Student: The target is the bacterial DNA sulfur modification protein DndE.

Target sequence: MRPPVEHVRVSTKGKEILIKIKRRTGLEHWNEVCRVALCHSLSNPTSPPKLERVSDSTIDIEWKTFAGQYQKEFAAMIMLRSKQHGININDREEIAQYFRSHLERGIVSLQTSKDVSSLFHYSQHFELKDNP

Starting minibinder: MYDLYDLFAKEFGKFGDDKEMKRFLKRRKIKDKKEEIKAILKRVESAEFDPSDYDKLIKVLSWILILLILLDND

Computed backbone of the complex, before any changes:
């Protein structure tokens, strides 16, 4: 599956929000919080609002680092939502803008999500990772 | 074809207790569910799903991935 972007970038406002989320949840890495934010936005069936002029923060994550072991899953979900929402999948700029809109919506929505807050609570109390 | 969606809606909608969540995750072996997700995604890539099902499919996949990300911290 072709990645939607080569580099994952976050707005200055988005970075400020991510800092607060990382502090609250104890997640150590930008890619972890951004992955959760993206998934949270993708779970919403509505198309994210188109981003108007956003300033870039210093956050710049290569796609492989962002997606980690879930590269195919993220690319597939973006592709499916793109097709559903009428995005021209042959236009790399349009796909990249669509991806960015999902990420930024997810970052904002994580601040107030009670469902995600509950999952953070449960994850901190679980020792259920499959330790080989 | 929607086993993961039914499982997620049934089990996580009921959990309010850490013990129940732990027992559920151990019993289901989250790693094996990840492989089911990949198989579903492959079928969708081949256009085997009706577009009307995308909302349910992506919602379930998104929340399963959130759970896996939160539990798979090093």
């Amino acid at each position: 599956m072709r990645p939607p972007v080569e580099h994952v970038r976050v707005s200055t406002k988005g970075k400020e929000i991510l800092i607060k989320i990382k502090r609250r949840t104890g997640l150590e890495h930008w890619n972890e919080v951004c992955r959760v934010a993206l998934c949270h936005s993708l779970s919403n069936p509505t198309s994210p609002p188109k981003l108007e002029r956003v300033s870039d923060s210093t956050i710049d994550i290569e796609w492989k680092t962002f997606a980690g072991q879930y590269q195919k899953e993220f690319a597939a979900m973006i592709m499916l939502r793109s097709k559903q929402h009428g995005i021209n999948i042959n236009d790399r700029e349009e796909i990249a803008q669509y991806f960015r809109s999902h990420l930024e919506r997810g970052i904002v929505s994580l601040q107030t999500s009670k469902d995600v807050s509950s999952l953070f609570h449960y994850s901190q109390h679980f020792e259920l990772k499959d330790n080989p | 074809m929607y086993d993961l969606y039914d499982l997620f809606a049934k089990e996580f909608g009921k959990f309010g207790d850490d013990k129940e969540m732990k027992r559920f995750l151990k019993r289901r072996k989250i790693k094996d569910k990840k492989e089911e997700i990949k198989a579903i995604l492959k079928r969708v890539e081949s256009a085997e799903f009706d577009p009307s099902d995308y909302d349910k499919l992506i919602k379930v996949l998104s929340w399963i991935l959130i759970l896996l990300i939160l539990l798979d911290n090093d």

Every structure and outcome here is predicted, and none is measured.

Is the S62T/L70K candidate predicted to bind less well than its parent, the starting design?

Tutor: Yes, less well. In the binder's fourth helix, S62 lies against target C39 and S43, and L70 against target L119 and F120. The candidate has no reliable placement. Burying a lysine among hydrophobic residues may be costly, but either mutation could be responsible.

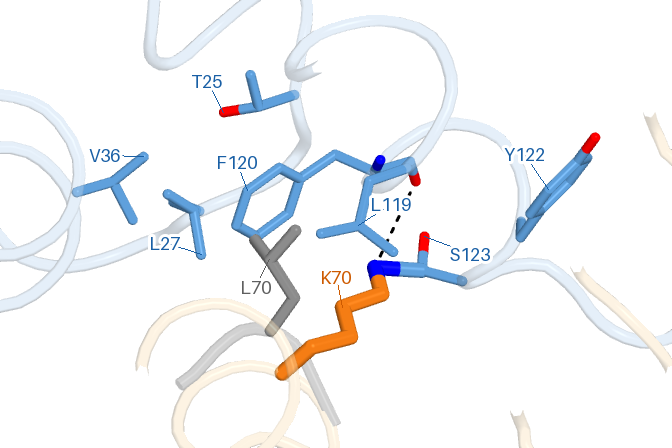
Binder L70K near target L119 and F120, with the old side chain gray, the new one orange and target residues blue. In every panel, a dashed line is a polar contact in that particular model; the text follows the consensus of the predictions, so the two can differ.

Student: Say what I66L does to the interaction.

Tutor: It loosens the modelled interaction. I66, also in helix 4, meets target V36, C39 and H40, and leucine leaves the docking uncertain. Shape seems to matter beyond hydrophobicity.

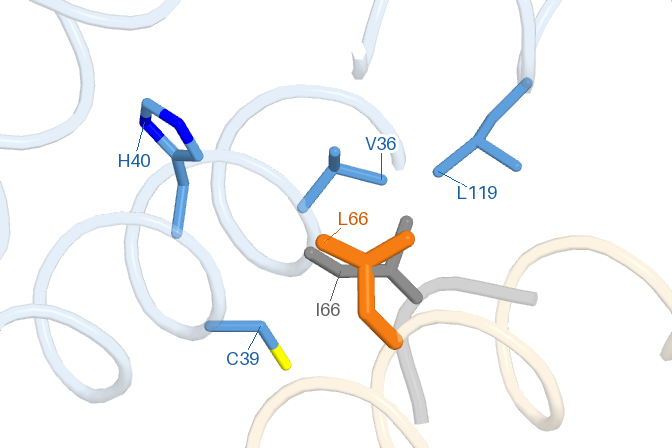
Binder I66L near target V36, C39 and H40.

Student: Quick check on Y54M/I66Y: gain, loss, or wash?

Tutor: A predicted loss. Y54, early in helix 4, rests on target L80 and Q84, but the candidate finds no convincing fit. Tyrosine may be too bulky at 66, though that mutation isn't isolated.

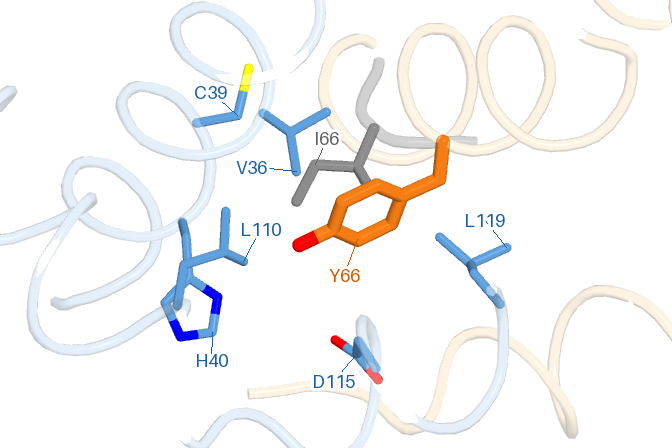
Binder I66Y near target V36, C39 and H40.

Student: What's the effect of I58Y/S62I?

Tutor: Negative, by prediction. The parent's I58 sits against target L42, L80 and R81, a turn from S62. Enlarging both side chains could crowd the interface, but no dependable pose shows it.

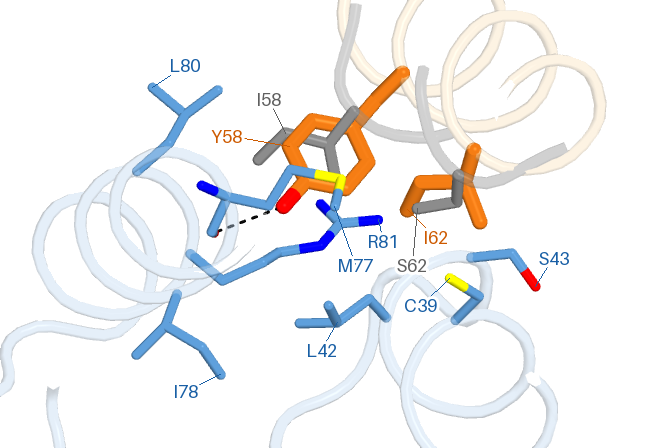
Binder I58Y/S62I near target C39, L42, S43, L80 and R81.

Student: Is L65D/L68F expected to bind less well than the parent?

Tutor: Yes, and its placement is uncertain. In helix 4, L65 nestles among target C39, Y70 and M77, while L68 only grazes target Y70. Aspartate's charge in that largely nonpolar patch is a plausible cause.

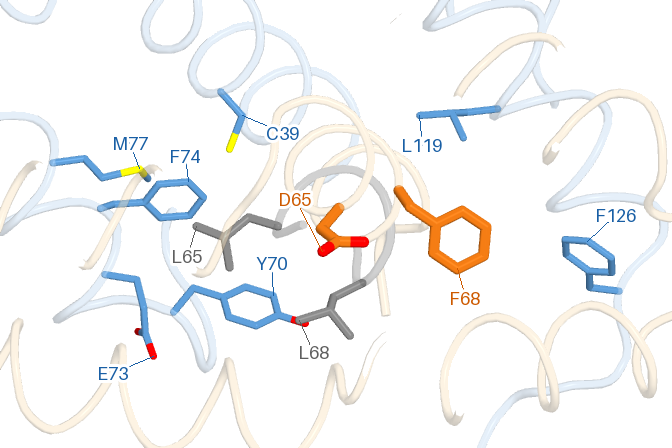
Binder L65D/L68F laid onto the parent's pose, near target C39, Y70 and M77.

Student: What does L25A/L65I do to the interaction?

Tutor: Nothing notable; the predicted interaction holds, and the parent stays. Alanine at 25, in helix 2, gives up target F126, while I65 keeps target C39 and Y70 and trades M77 for F74. The pose shifts, bringing binder I58 and L61 onto target M77 and F15 onto target Y122, but breaking D72's hydrogen bond to target Q69. These changes may cancel out.

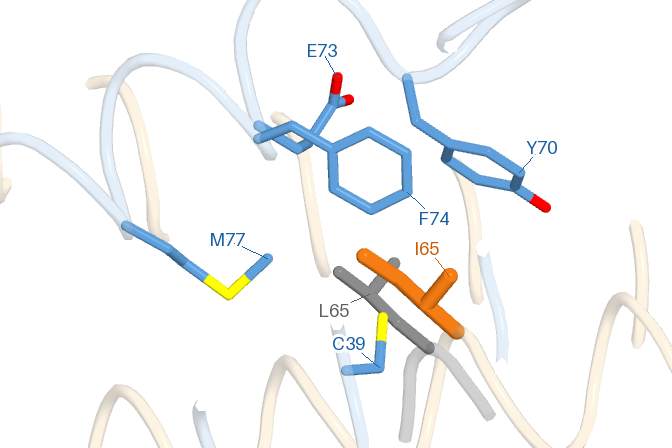
Binder L65I near target C39, Y70, F74 and M77.

Student: K22R: gain, loss, or wash?

Tutor: A computed wash, so it isn't kept. K22 in helix 2 leans on target F126, whereas arginine finds no lasting partner. That contact appears dispensable.

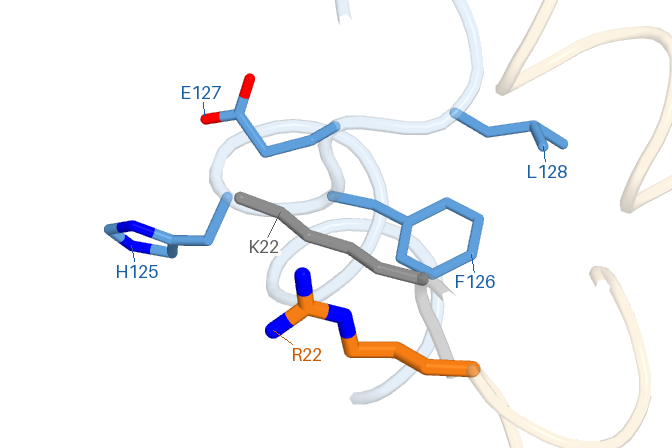
Binder K22R near target F126.

Student: How does D55N affect predicted binding?

Tutor: Neutral, and the parent stays. In helix 4, D55 forms a salt bridge with target R81. Asparagine makes a hydrogen bond there instead, retaining the contact with target P45 and the hydrogen bond to Q84. The charge seems optional.

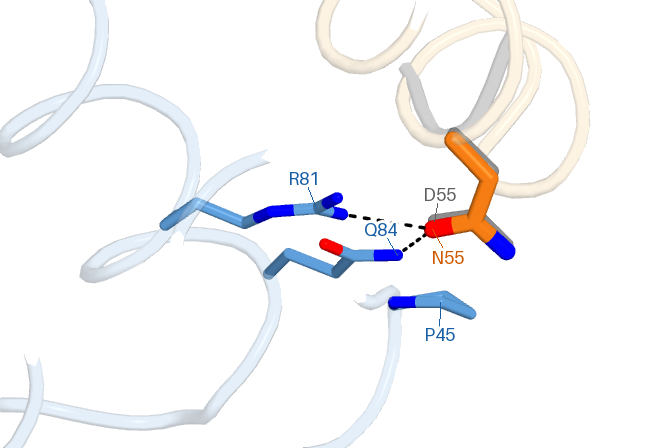
Binder D55N near target P45, R81 and Q84.

Student: Does K34A/L67K bind less well than the parent?

Tutor: Yes, in the prediction. K34 in helix 3 only brushes target Q69 and Y70, as L67 in helix 4 does target L119, yet the candidate cannot be placed reliably. Such light contacts don't explain the loss.

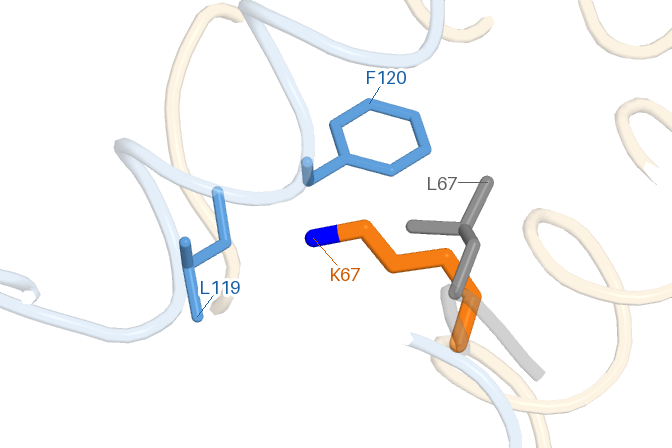
Binder L67K near target L119 and F120.

Student: Say what S62K/N73A does to the interaction.

Tutor: It loosens the predicted interaction, leaving no clear docking. N73, in the binder's tail, hardly reaches target E32, while S62 fits against target C39 and S43. A long, charged lysine may lack room there, although position 62 never changes alone.

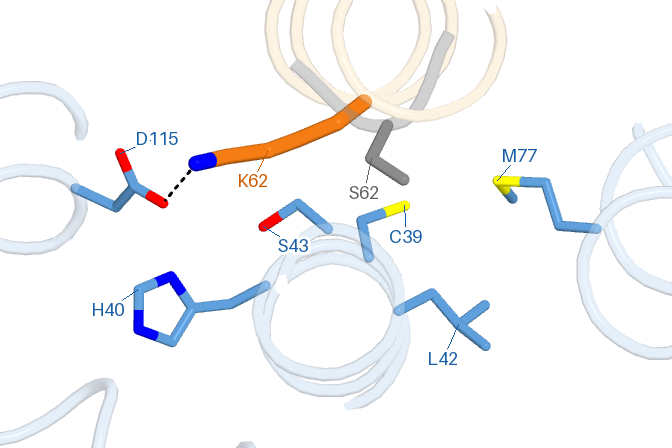
Binder S62K near target C39, H40 and S43.

Student: Is Y54F/I58M a gain, loss, or wash?

Tutor: A large predicted gain, and this becomes the parent. F54 keeps target L80 and Q84, while M58 keeps target L80 and R81 and exchanges L42 for M77. Binder E45 now reaches target L80, L61 meets target M77, and S62 hydrogen-bonds to the backbone of target S43. Flexible methionine may help the helix settle, but the credit belongs to the pair.

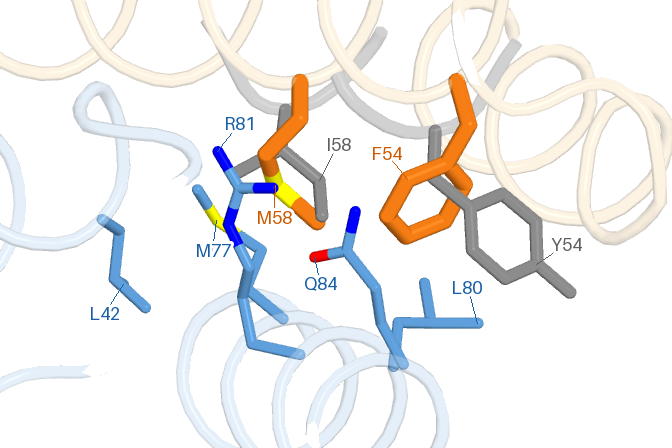
Binder Y54F/I58M near target M77, L80, R81 and Q84.

Student: What's the effect of K26L?

Tutor: Negative, and strongly so in the prediction. K26, in helix 2, has no consistent target contact in this parent, yet leucine leaves no trustworthy pose. The contacts offer no explanation.

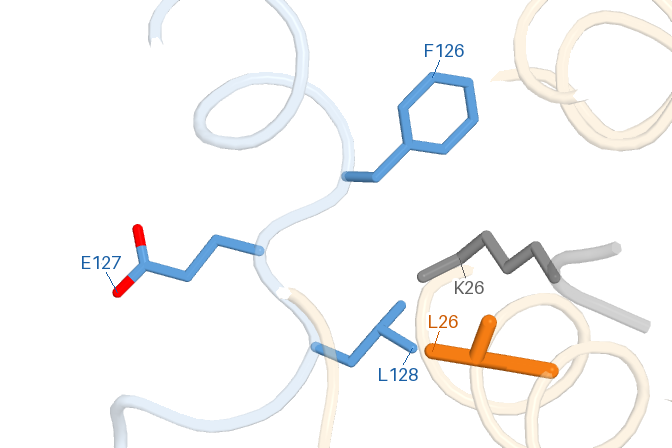
Binder K26L near target F126, E127 and L128.

Student: Is I66L/L70T predicted to bind less well than the parent?

Tutor: Yes, far less well. The binder docks differently: position 66 leaves target V36, C39 and H40 for L119, and position 70 leaves target V36, L119 and F120 for S123. I66L already hurts alone in the starting design, and small, polar threonine probably sacrifices hydrophobic packing too.

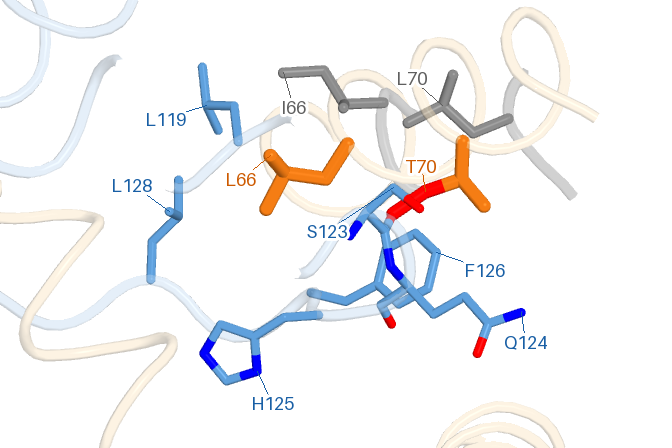
Binder I66L/L70T near target L119 and S123, with the parent laid onto the new pose.

Student: What does K59F/W63I do to the interaction?

Tutor: It greatly loosens the modelled interaction. In helix 4, position 59 skims target S43 either way. W63 spans target H40, D115, V116 and L119, and isoleucine holds none of them. Losing that broad ring is the likely cause, and new contacts elsewhere, such as binder F12 on target D115, don't compensate.

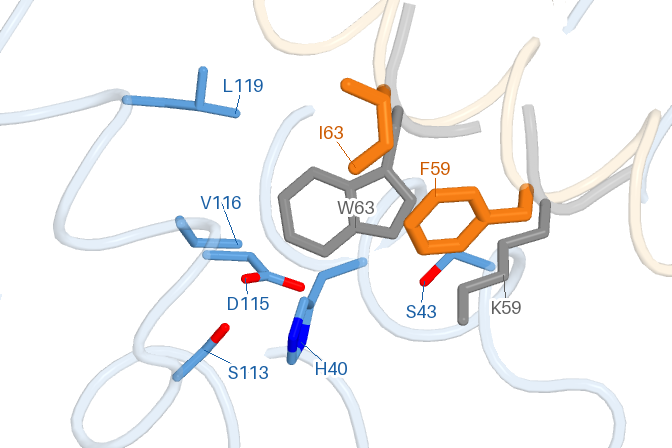
Binder K59F/W63I near target H40, S43, D115, V116 and L119.

Student: Quick check on F15L: gain, loss, or wash?

Tutor: A predicted gain, carried forward. F15, in a binder loop, touches target L119, whereas leucine makes no stable target contact. The pose shifts and binder L7 meets target Y122, so the benefit may be indirect.

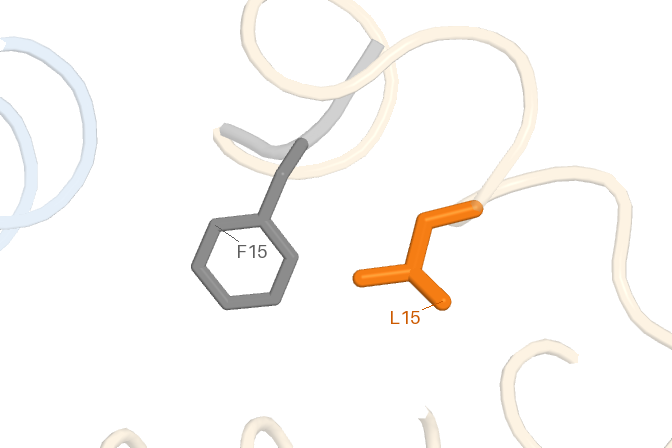
Binder F15L, with the parent laid onto the new pose and no target residue close enough to draw.

Student: And the effect of E45M?

Tutor: Negative, as computed. E45 in helix 3 rests on target L80, while methionine merely grazes target A76. That lost packing may outweigh a new hydrogen bond from binder D72 to target Y70.

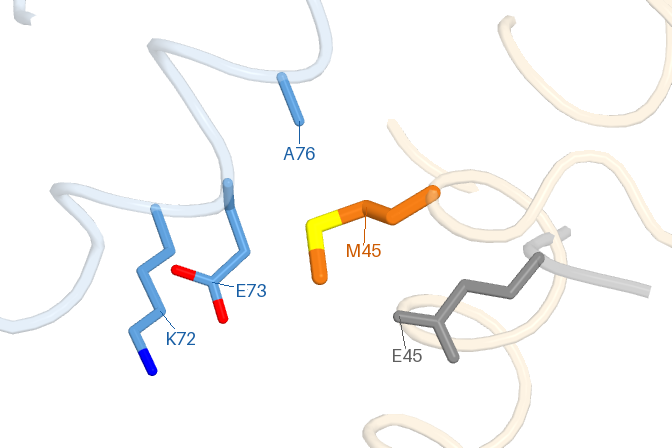
Binder E45M near target K72, E73 and A76, with the parent laid onto the new pose.

Student: Does I37L/D55N bind less well than the parent?

Tutor: No, it is predicted to bind better, and both mutations are kept. In helix 3, I37 scarcely reaches target E73, while leucine lies against both E73 and Y70. N55 again replaces the salt bridge to target R81 with a hydrogen bond, and binder D74 gains a salt bridge with target R35. D55N alone is neutral in the starting design, which suggests leucine helps, but I37L is never tested alone.

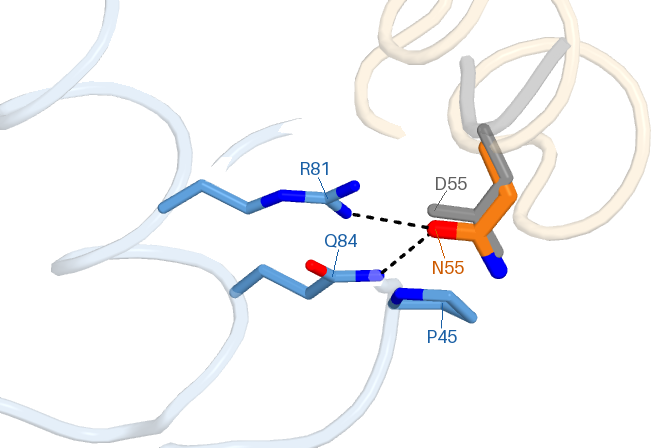
Binder D55N near target P45, R81 and Q84.

Student: Say what K59N/L70I does to the interaction.

Tutor: It loosens the predicted interaction. N59 turns a faint contact with target S43 into a hydrogen bond to its backbone, and I70 retains target L119 and F120. The shifted pose even adds packing on target L80 and L128, so the contacts don't account for the loss.

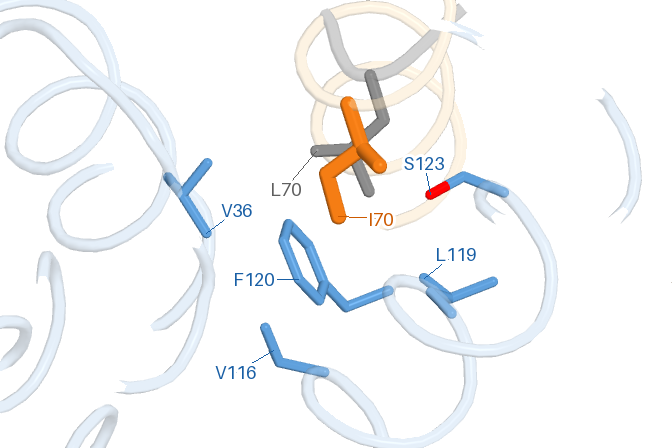
Binder L70I near target L119 and F120.

Student: Which design comes out best overall?

Tutor: The one carrying F15L/I37L/Y54F/D55N/I58M. It is predicted to bind far better than the start, with a confidently modelled interface.

Final sequence: MYDLYDLFAKEFGKLGDDKEMKRFLKRRKIKDKKEELKAILKRVESAEFDPSDFNKLMKVLSWILILLILLDND

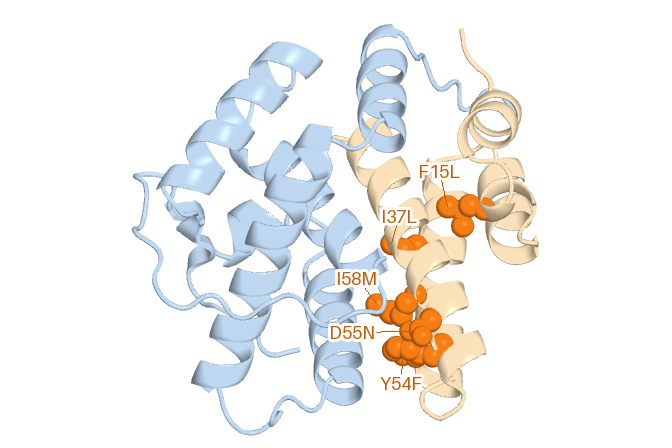
The final complex, with the target pale blue, the binder pale orange and side chains that differ from the start as orange spheres.

Student: What does this target want from a binder?

Tutor: The predictions favor a largely hydrophobic helix 4. It carries F54 and M58 against the target's M77, L80 and R81 patch, a broad tryptophan at 63 across target H40 and L119, isoleucine at 66 against target V36 and C39, and leucine at 70 on target L119 and F120. Position 65 appears to accept leucine or isoleucine, 62 seems best left as a small serine, and 55 suits aspartate or asparagine facing target R81 and Q84. Outside that helix, they favor leucine at 15 and probably 37, with K26 and E45 retained.

They disfavor candidates that put charge at 65, 67 or 70, enlarge 62, place tyrosine at 58 or 66, or remove W63, though those lessons come from paired mutations. Even swapping isoleucine for leucine at 66 weakens predicted binding.